A protein surface that mixes charged, polar and nonpolar groups poses a chemical problem: a binder must fit its shape while repaying the cost of stripping water from every polar group it covers. Here the surface is a largely helical site on an archaeal death-on-curing family toxin from a type II toxin-antitoxin system, and the binder is a nanobody.

Target sequence: MWEKISVKDILSINQQFDRGSVVNKGSLEYALKQANQTKSWLKACALLVRAVLIDHVFEEGNKRTAAGIMVAFFEQQQLTYDPELVAKTITDILMKNITSITQIERRITHAIIR

Starting nanobody sequence: EVQLVESGGGVVQPGGSLRLSCAASGFTDGVILMYWYRQAAGIERELIASITVTGRIRYADSVKGRFTISRDNSENTMYLQMNSLRAEDTGLYYCVKEIFKGRYSIRLYYVWGQGTLVTVSS

The two are predicted to dock like this:
């Protein structure tokens, strides 16, 4: 079981680099609803990363917010990760327009060490 | 360039308390995680506490119930309240932040402070 994440938590991550200005509220709310319904932390993480990257949820800082979301979930699960692979995961998802949650999940796990 | 400065270390008797602070000089482009590590002589550094930007906190078993990490988001300052100190808590305490490597970069890296010495002795 993973600890559920709120809109405020996602905004707090973006607010480290920008103002937390949401330009696609519907996509954020939908992704949070789906994320909070699954028992899989990895699926929840993938849903939120996809929304932020592909649906362009924030005015600015979507890539960094997605990286912050990955790190927040890894920390919650007490997982060690490679920061370079976090960056690579975000870049690959965006550049290759990966929209499959299962494929995003697999790429997220590639950043985990051990 | 970001630099971290710890303060609040010193000499204290067993059972005593200290409060460590960690402040950043310079502009930070996004802090994702903050940590306290400590290192006793001859031992590997130990992660003792972490706090995320969302307020999630984790402690090492060795300090749980005795130490409290906190963050002041308005000043981006991190604190470690250390209570019920023991001789084995003696060591160099490091503040560490994981931040983005530039204003538009998605690459993360760790910034370490110089450390503040805590000595617990009679």
């Amino acid at each position: 079981m993973w600890e559920k994440i709120s809109v405020k938590d996602i905004l707090s991550i973006n607010q480290q680099f920008d103002r937390g200005s949401v330009v696609n509220k519907g996509s954020l709310e939908y992704a949070l609803k789906q994320a909070n319904q699954t028992k899989s932390w990895l699926k929840a993480c993938a849903l939120l990363v996809r929304a932020v990257l592909i649906d362009h949820v924030f005015e600015e800082g979507n890539k960094r917010t997605a990286a912050g979301i990955m790190v927040a979930f890894f920390e919650q699960q007490q997982l060690t990760y490679d920061p370079e692979l976090v960056a690579k995961t975000i870049t690959d998802i965006l550049m290759k327009n990966i929209t499959s949650i299962t494929q995003i999940e697999r790429r997220i796990t590639h950043a985990i060490i051990r | 360039e970001v630099q971290l400065v710890e303060s609040g270390g010193g000499v204290v008797q067993p059972g005593g308390s200290l409060r460590l602070s960690c402040a950043a000089s310079g502009f930070t482009d996004g802090v994702i995680l903050m940590y306290w590590y400590r290192q006793a002589a001859g031992i590997e550094r130990e992660l003792i506490a972490s706090i995320t930007v969302t307020g999630r906190i984790r402690y090492a078993d060795s300090v749980k119930g005795r130490f409290t990490i906190s963050r002041d988001n308005s000043e981006n300052t991190m604190y470690l309240q250390m209570n019920s100190l023991r001789a084995e808590d003696t060591g160099l305490y490091y503040c560490v932040k994981e931040i983005f490597k530039g204003r538009y970069s998605i690459r993360l890296y760790y910034v370490w402070g110089q450390g503040t010495l805590v000595t617990v002795s009679s």

Residues are numbered sequentially along each chain, without an antibody numbering scheme. All structures and binding outcomes here are computational estimates, and none has been measured. Each round makes one swap in the parent, the best design so far.

Round 1 makes the swap T54->N in CDR2, where threonine rests against the target's D9 and I13. The variant is predicted to bind worse, and T54 stays. No reliable pose emerges, but asparagine lacks the methyl group that may suit the nonpolar I13.

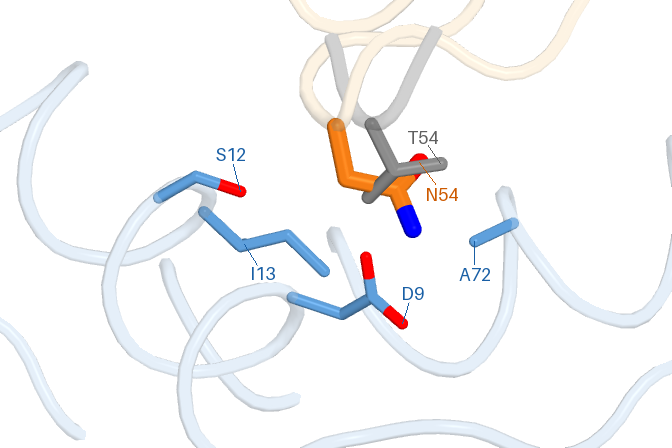
T54->N near target D9, S12, I13 and A72, with the old side chain gray, the new one orange and target residues blue. Only one of the repeated predictions is pictured each time, with dashes for its possible hydrogen bonds; the text follows the consensus of the predictions, so the two can differ.

Round 2 tries V53->Y at the neighboring valine, which lies against target I13 and Q16. The modelled interaction gets weaker, so the parent stands. The variant's placement is uncertain; a tyrosine ring may need more room than these helices leave.

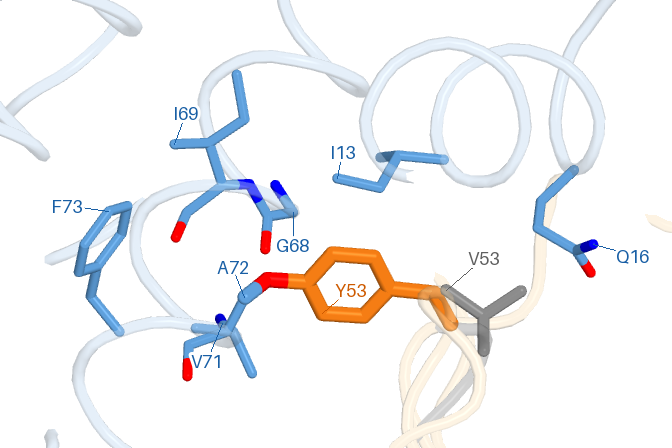
V53->Y among target residues including I13, Q16, G68 and A72.

In round 3, R56->F replaces a CDR2 arginine that contacts target E3 and Q76, forming a salt bridge with E3. This design is predicted to bind far better and becomes the parent. Phenylalanine gives up the salt bridge but lies against target E3, E75 and Q76. Glutamate and glutamine have hydrocarbon stems, and covering them with a ring may be worth more than an ion pair that competes with water.

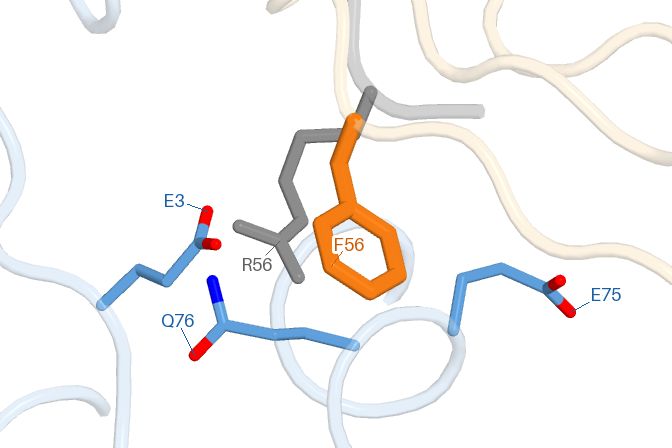
R56->F beside target E3, E75 and Q76.

Round 4 moves to CDR1 with V31->S, at a valine that only grazes target Q16. The modelled interaction gets much weaker, and valine is retained. There is no dependable pose, and so slight a contact does not explain the loss. The valine may help hold its own loop in shape.

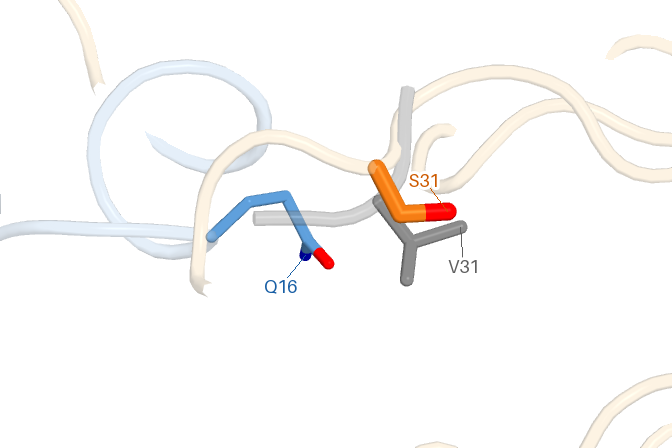
V31->S near target Q16, with the variant laid onto the parent's pose.

Round 5 tests D29->S, also in CDR1, where aspartate is linked to target R64 by a backbone hydrogen bond. Predicted binding is essentially unchanged, and the parent keeps D29. Serine merely brushes target F17 and R64, which suggests that the original bond contributes little.

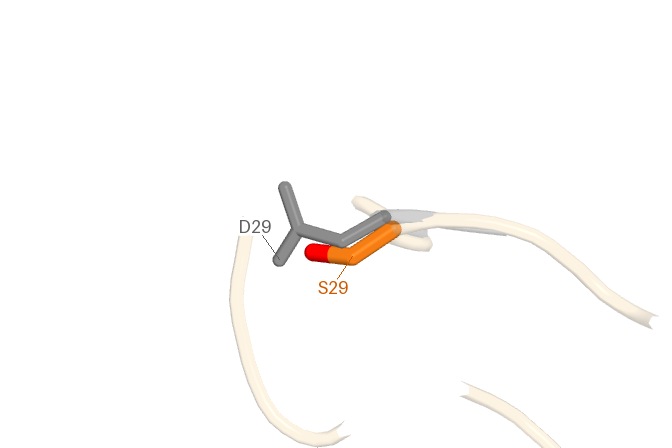
D29->S, with no target residue close enough to be drawn.

Round 6 applies F56->S to the ring that covers target E3, E75 and Q76. The variant is predicted to bind worse and is set aside. Serine makes only glancing contact with E3 and Q76, consistent with this position benefiting from a broad nonpolar face.

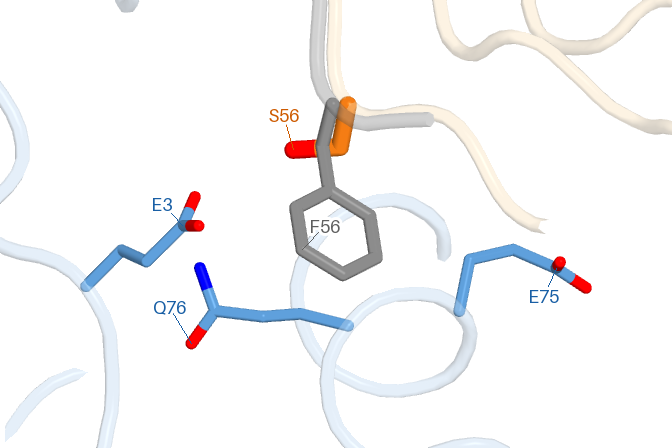
F56->S beside target E3, E75 and Q76.

In round 7, G30->N adds a side chain to a CDR1 glycine that lightly touches target Q16 and F17. The modelled interaction becomes far weaker, so glycine stays. The variant cannot be placed with confidence. Glycine fits tight spaces and allows unusual backbone angles, and either property could matter here.

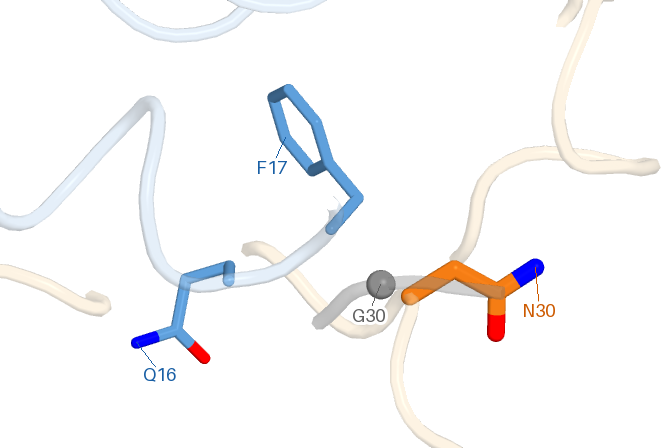
G30->N next to target Q16 and F17.

Round 8 turns to CDR3 with I106->P, where isoleucine nestles among target K63, R64, A87 and I90. The design is predicted to bind much worse and is dropped. No trustworthy pose results, but proline probably fills this space less well and may also bend the loop by restricting its backbone.

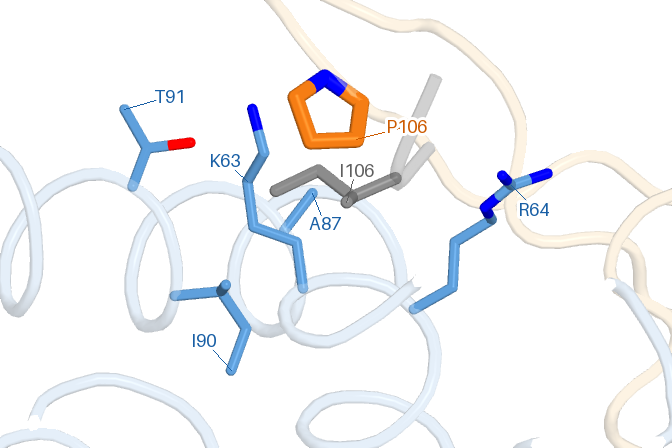
I106->P among target K63, R64, A87, I90 and T91.

Round 9 makes L33->F in CDR1, where leucine sits against target V71 and E75. The modelled interaction gets far weaker, leaving the parent as it is. The binding geometry is unresolved, though a larger, rigid ring plausibly crowds the target helix.

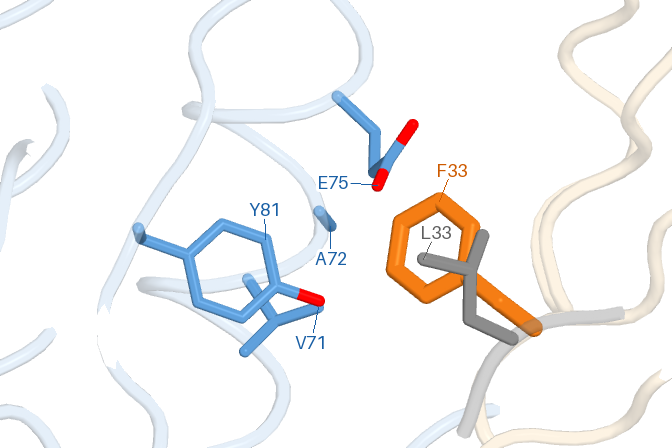
L33->F facing target V71, A72, E75 and Y81.

Round 10 tries L33->V on the same leucine, still against target V71 and E75. The variant is predicted to bind far better and becomes the parent, carrying V33 and F56. Valine keeps only the contact with E75. Elsewhere, binder V53 now reaches target S12, and binder E98 comes close to the like charge of target E75. Together with round 9, this suggests that less bulk here lets the surfaces settle closer.

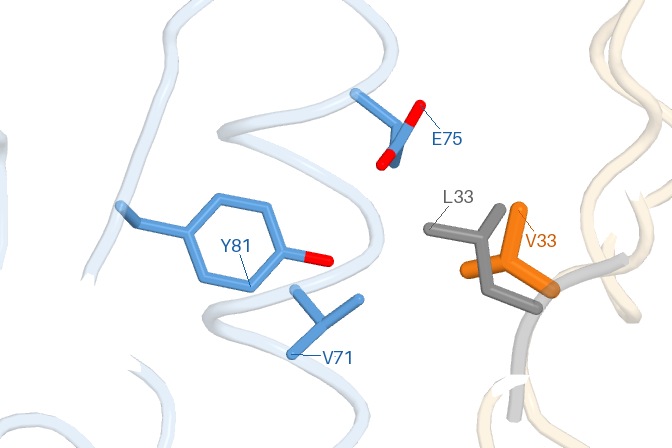
L33->V facing target V71, E75 and Y81.

In round 11, Y110->V replaces a CDR3 tyrosine that leans on target P83. The modelled interaction gets weaker, and tyrosine is kept. Valine makes no consistent contact with the target. Aromatic rings often stack well against proline, and valine is probably too short to reach it.

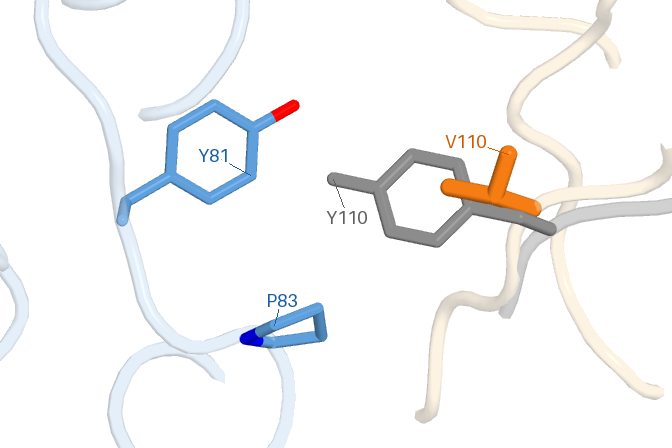
Y110->V near target Y81 and P83.

Round 12 tests F100->E in CDR3, where phenylalanine fits against target F17, R64 and A67. The design is predicted to bind much worse and is discarded. No reliable pose is found. Glutamate could in principle pair with R64, but placing a charge against F17 and A67 probably costs too much.

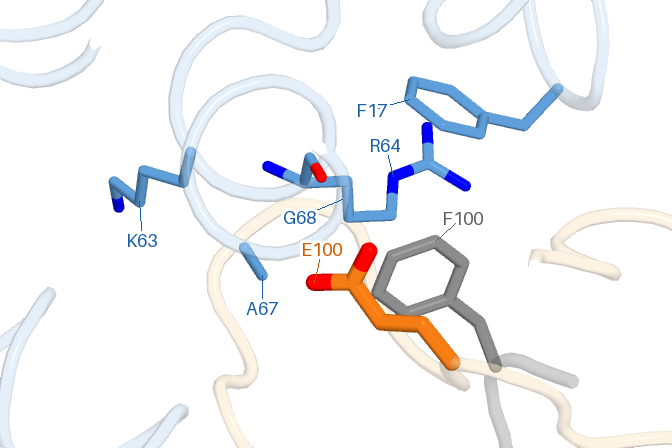
F100->E near target F17, R64 and A67, with the variant laid onto the parent's pose.

Round 13 makes F100->T, again at the ring touching target F17, R64 and A67. The modelled interaction gets far weaker, so F100 remains. The pose is again uncertain. Because threonine is neutral, charge alone cannot account for both losses, which points to the missing ring.

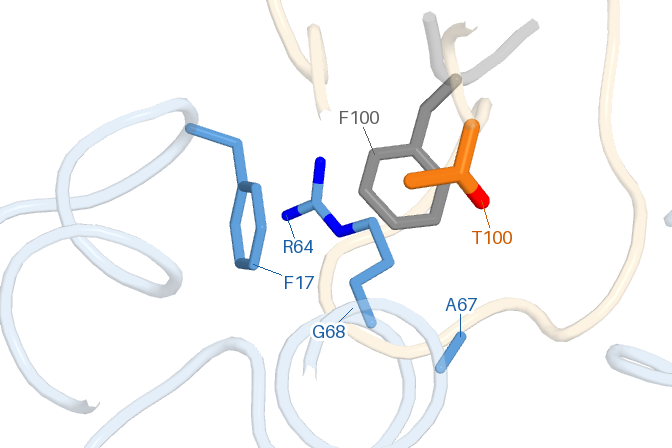
F100->T near target F17, R64, A67 and G68, with the variant laid onto the parent's pose.

Round 14 probes the same contacts with target F17, R64 and A67 through F100->R. This variant is predicted to bind far worse, and the parent holds. Arginine yields no convincing pose despite its size, so the patch appears to prefer a large nonpolar side chain.

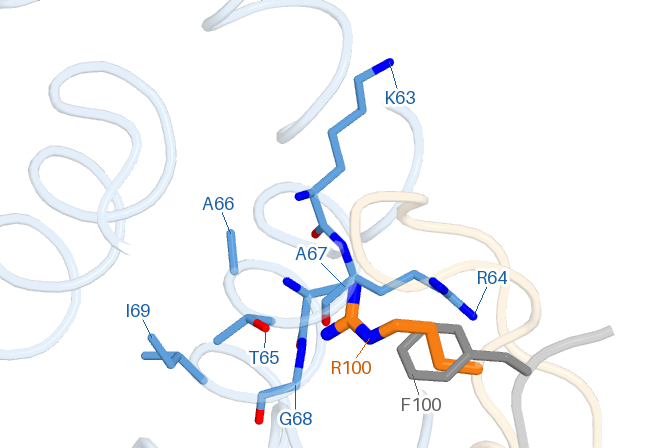
F100->R near target K63, R64, A67 and G68, with the variant laid onto the parent's pose.

Round 15 applies G30->T to a glycine whose backbone, in the current parent, hydrogen-bonds to the backbone of target Q16. The modelled interaction gets much weaker, and G30 is retained. Threonine rests on target F17 instead of making that bond. Binder G102 and S105 gain backbone hydrogen bonds to target R64, while binder V53 loses target S12. As may happen with asparagine, an added side chain seems to disturb how the loop sits, and the new contacts do not compensate.

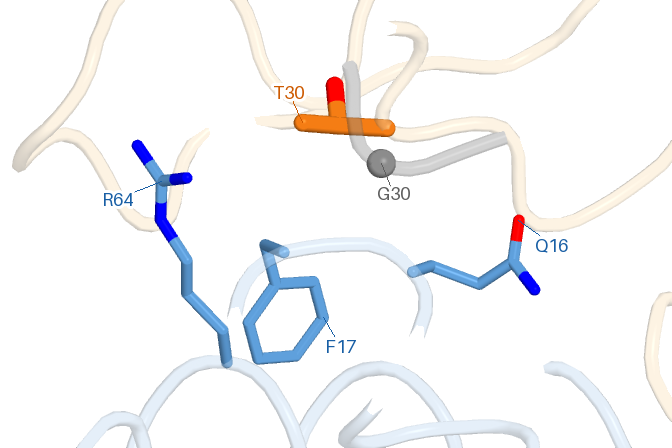
G30->T next to target Q16, F17 and R64.

In round 16, F56->R puts arginine back in place of the ring lying on target E3, E75 and Q76. The design is predicted to bind far worse, so F56 stays. Arginine touches target E3, forms salt bridges with E3 and D9, and hydrogen-bonds to the backbone of K4, but leaves E75 and Q76. As in round 3, covering that part of the helix appears to matter more than pairing charges.

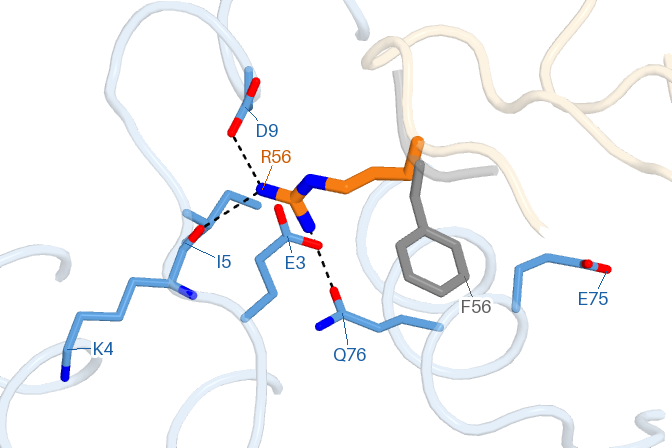
F56->R among target E3, K4, D9, E75 and Q76.

Round 17 makes E98->L in CDR3. The glutamate touches and hydrogen-bonds to target Y81, and sits near the negative charge of target E75. The modelled interaction gets stronger, and the swap is kept. Leucine loses the hydrogen bond but fits against target V71, Y81 and P83. It probably both relieves repulsion and adds nonpolar contact, although this one swap cannot separate the two effects.

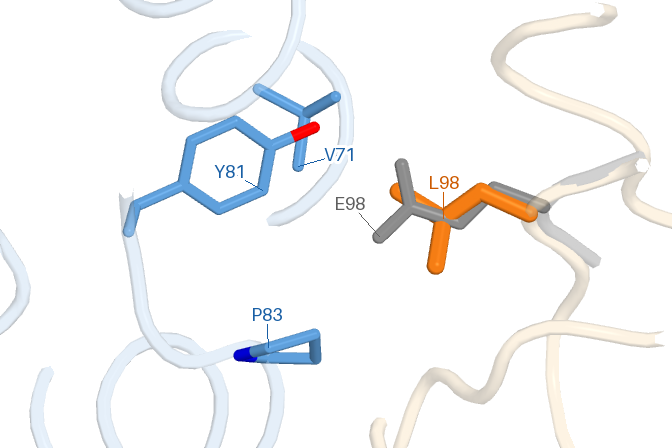
E98->L beside target V71, Y81 and P83.

The best design overall carries L33->V, R56->F and E98->L, and is predicted to bind far better than the starting nanobody.

Its sequence is: EVQLVESGGGVVQPGGSLRLSCAASGFTDGVIVMYWYRQAAGIERELIASITVTGFIRYADSVKGRFTISRDNSENTMYLQMNSLRAEDTGLYYCVKLIFKGRYSIRLYYVWGQGTLVTVSS

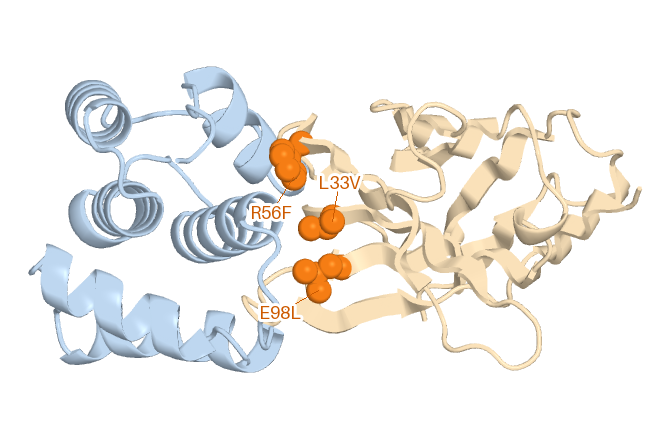
The whole final complex, with the target pale blue, the binder pale orange and the side chains that differ from the start as orange spheres.

Against this target, the predictions favor nonpolar side chains sized to their spaces. In the binder's CDR3, that means leucine at 98 against target V71, Y81 and P83, phenylalanine at 100 against target F17, R64 and A67, isoleucine at 106 reaching target A87 and I90, and tyrosine at 110 on target P83. In CDR2, they favor compact V53 and T54 against target I13, and an aromatic ring at 56 over target E75 and Q76. In CDR1, they favor glycine at 30, with its backbone bond to target Q16, and valine at both 31 and 33. Polar links accompany these in the model, including binder Y35 to target E75 and Y81 and binder R107 to target E84, though no swap tests their worth.

The predictions disfavor added bulk at binder positions 30, 33 and 53, asparagine at 54, serine at 31, proline at 106, and loss of the rings at 56, 100 and 110. They also argue against a negative charge at 98, near target E75, and against choosing a charged side chain merely because an opposite charge lies nearby.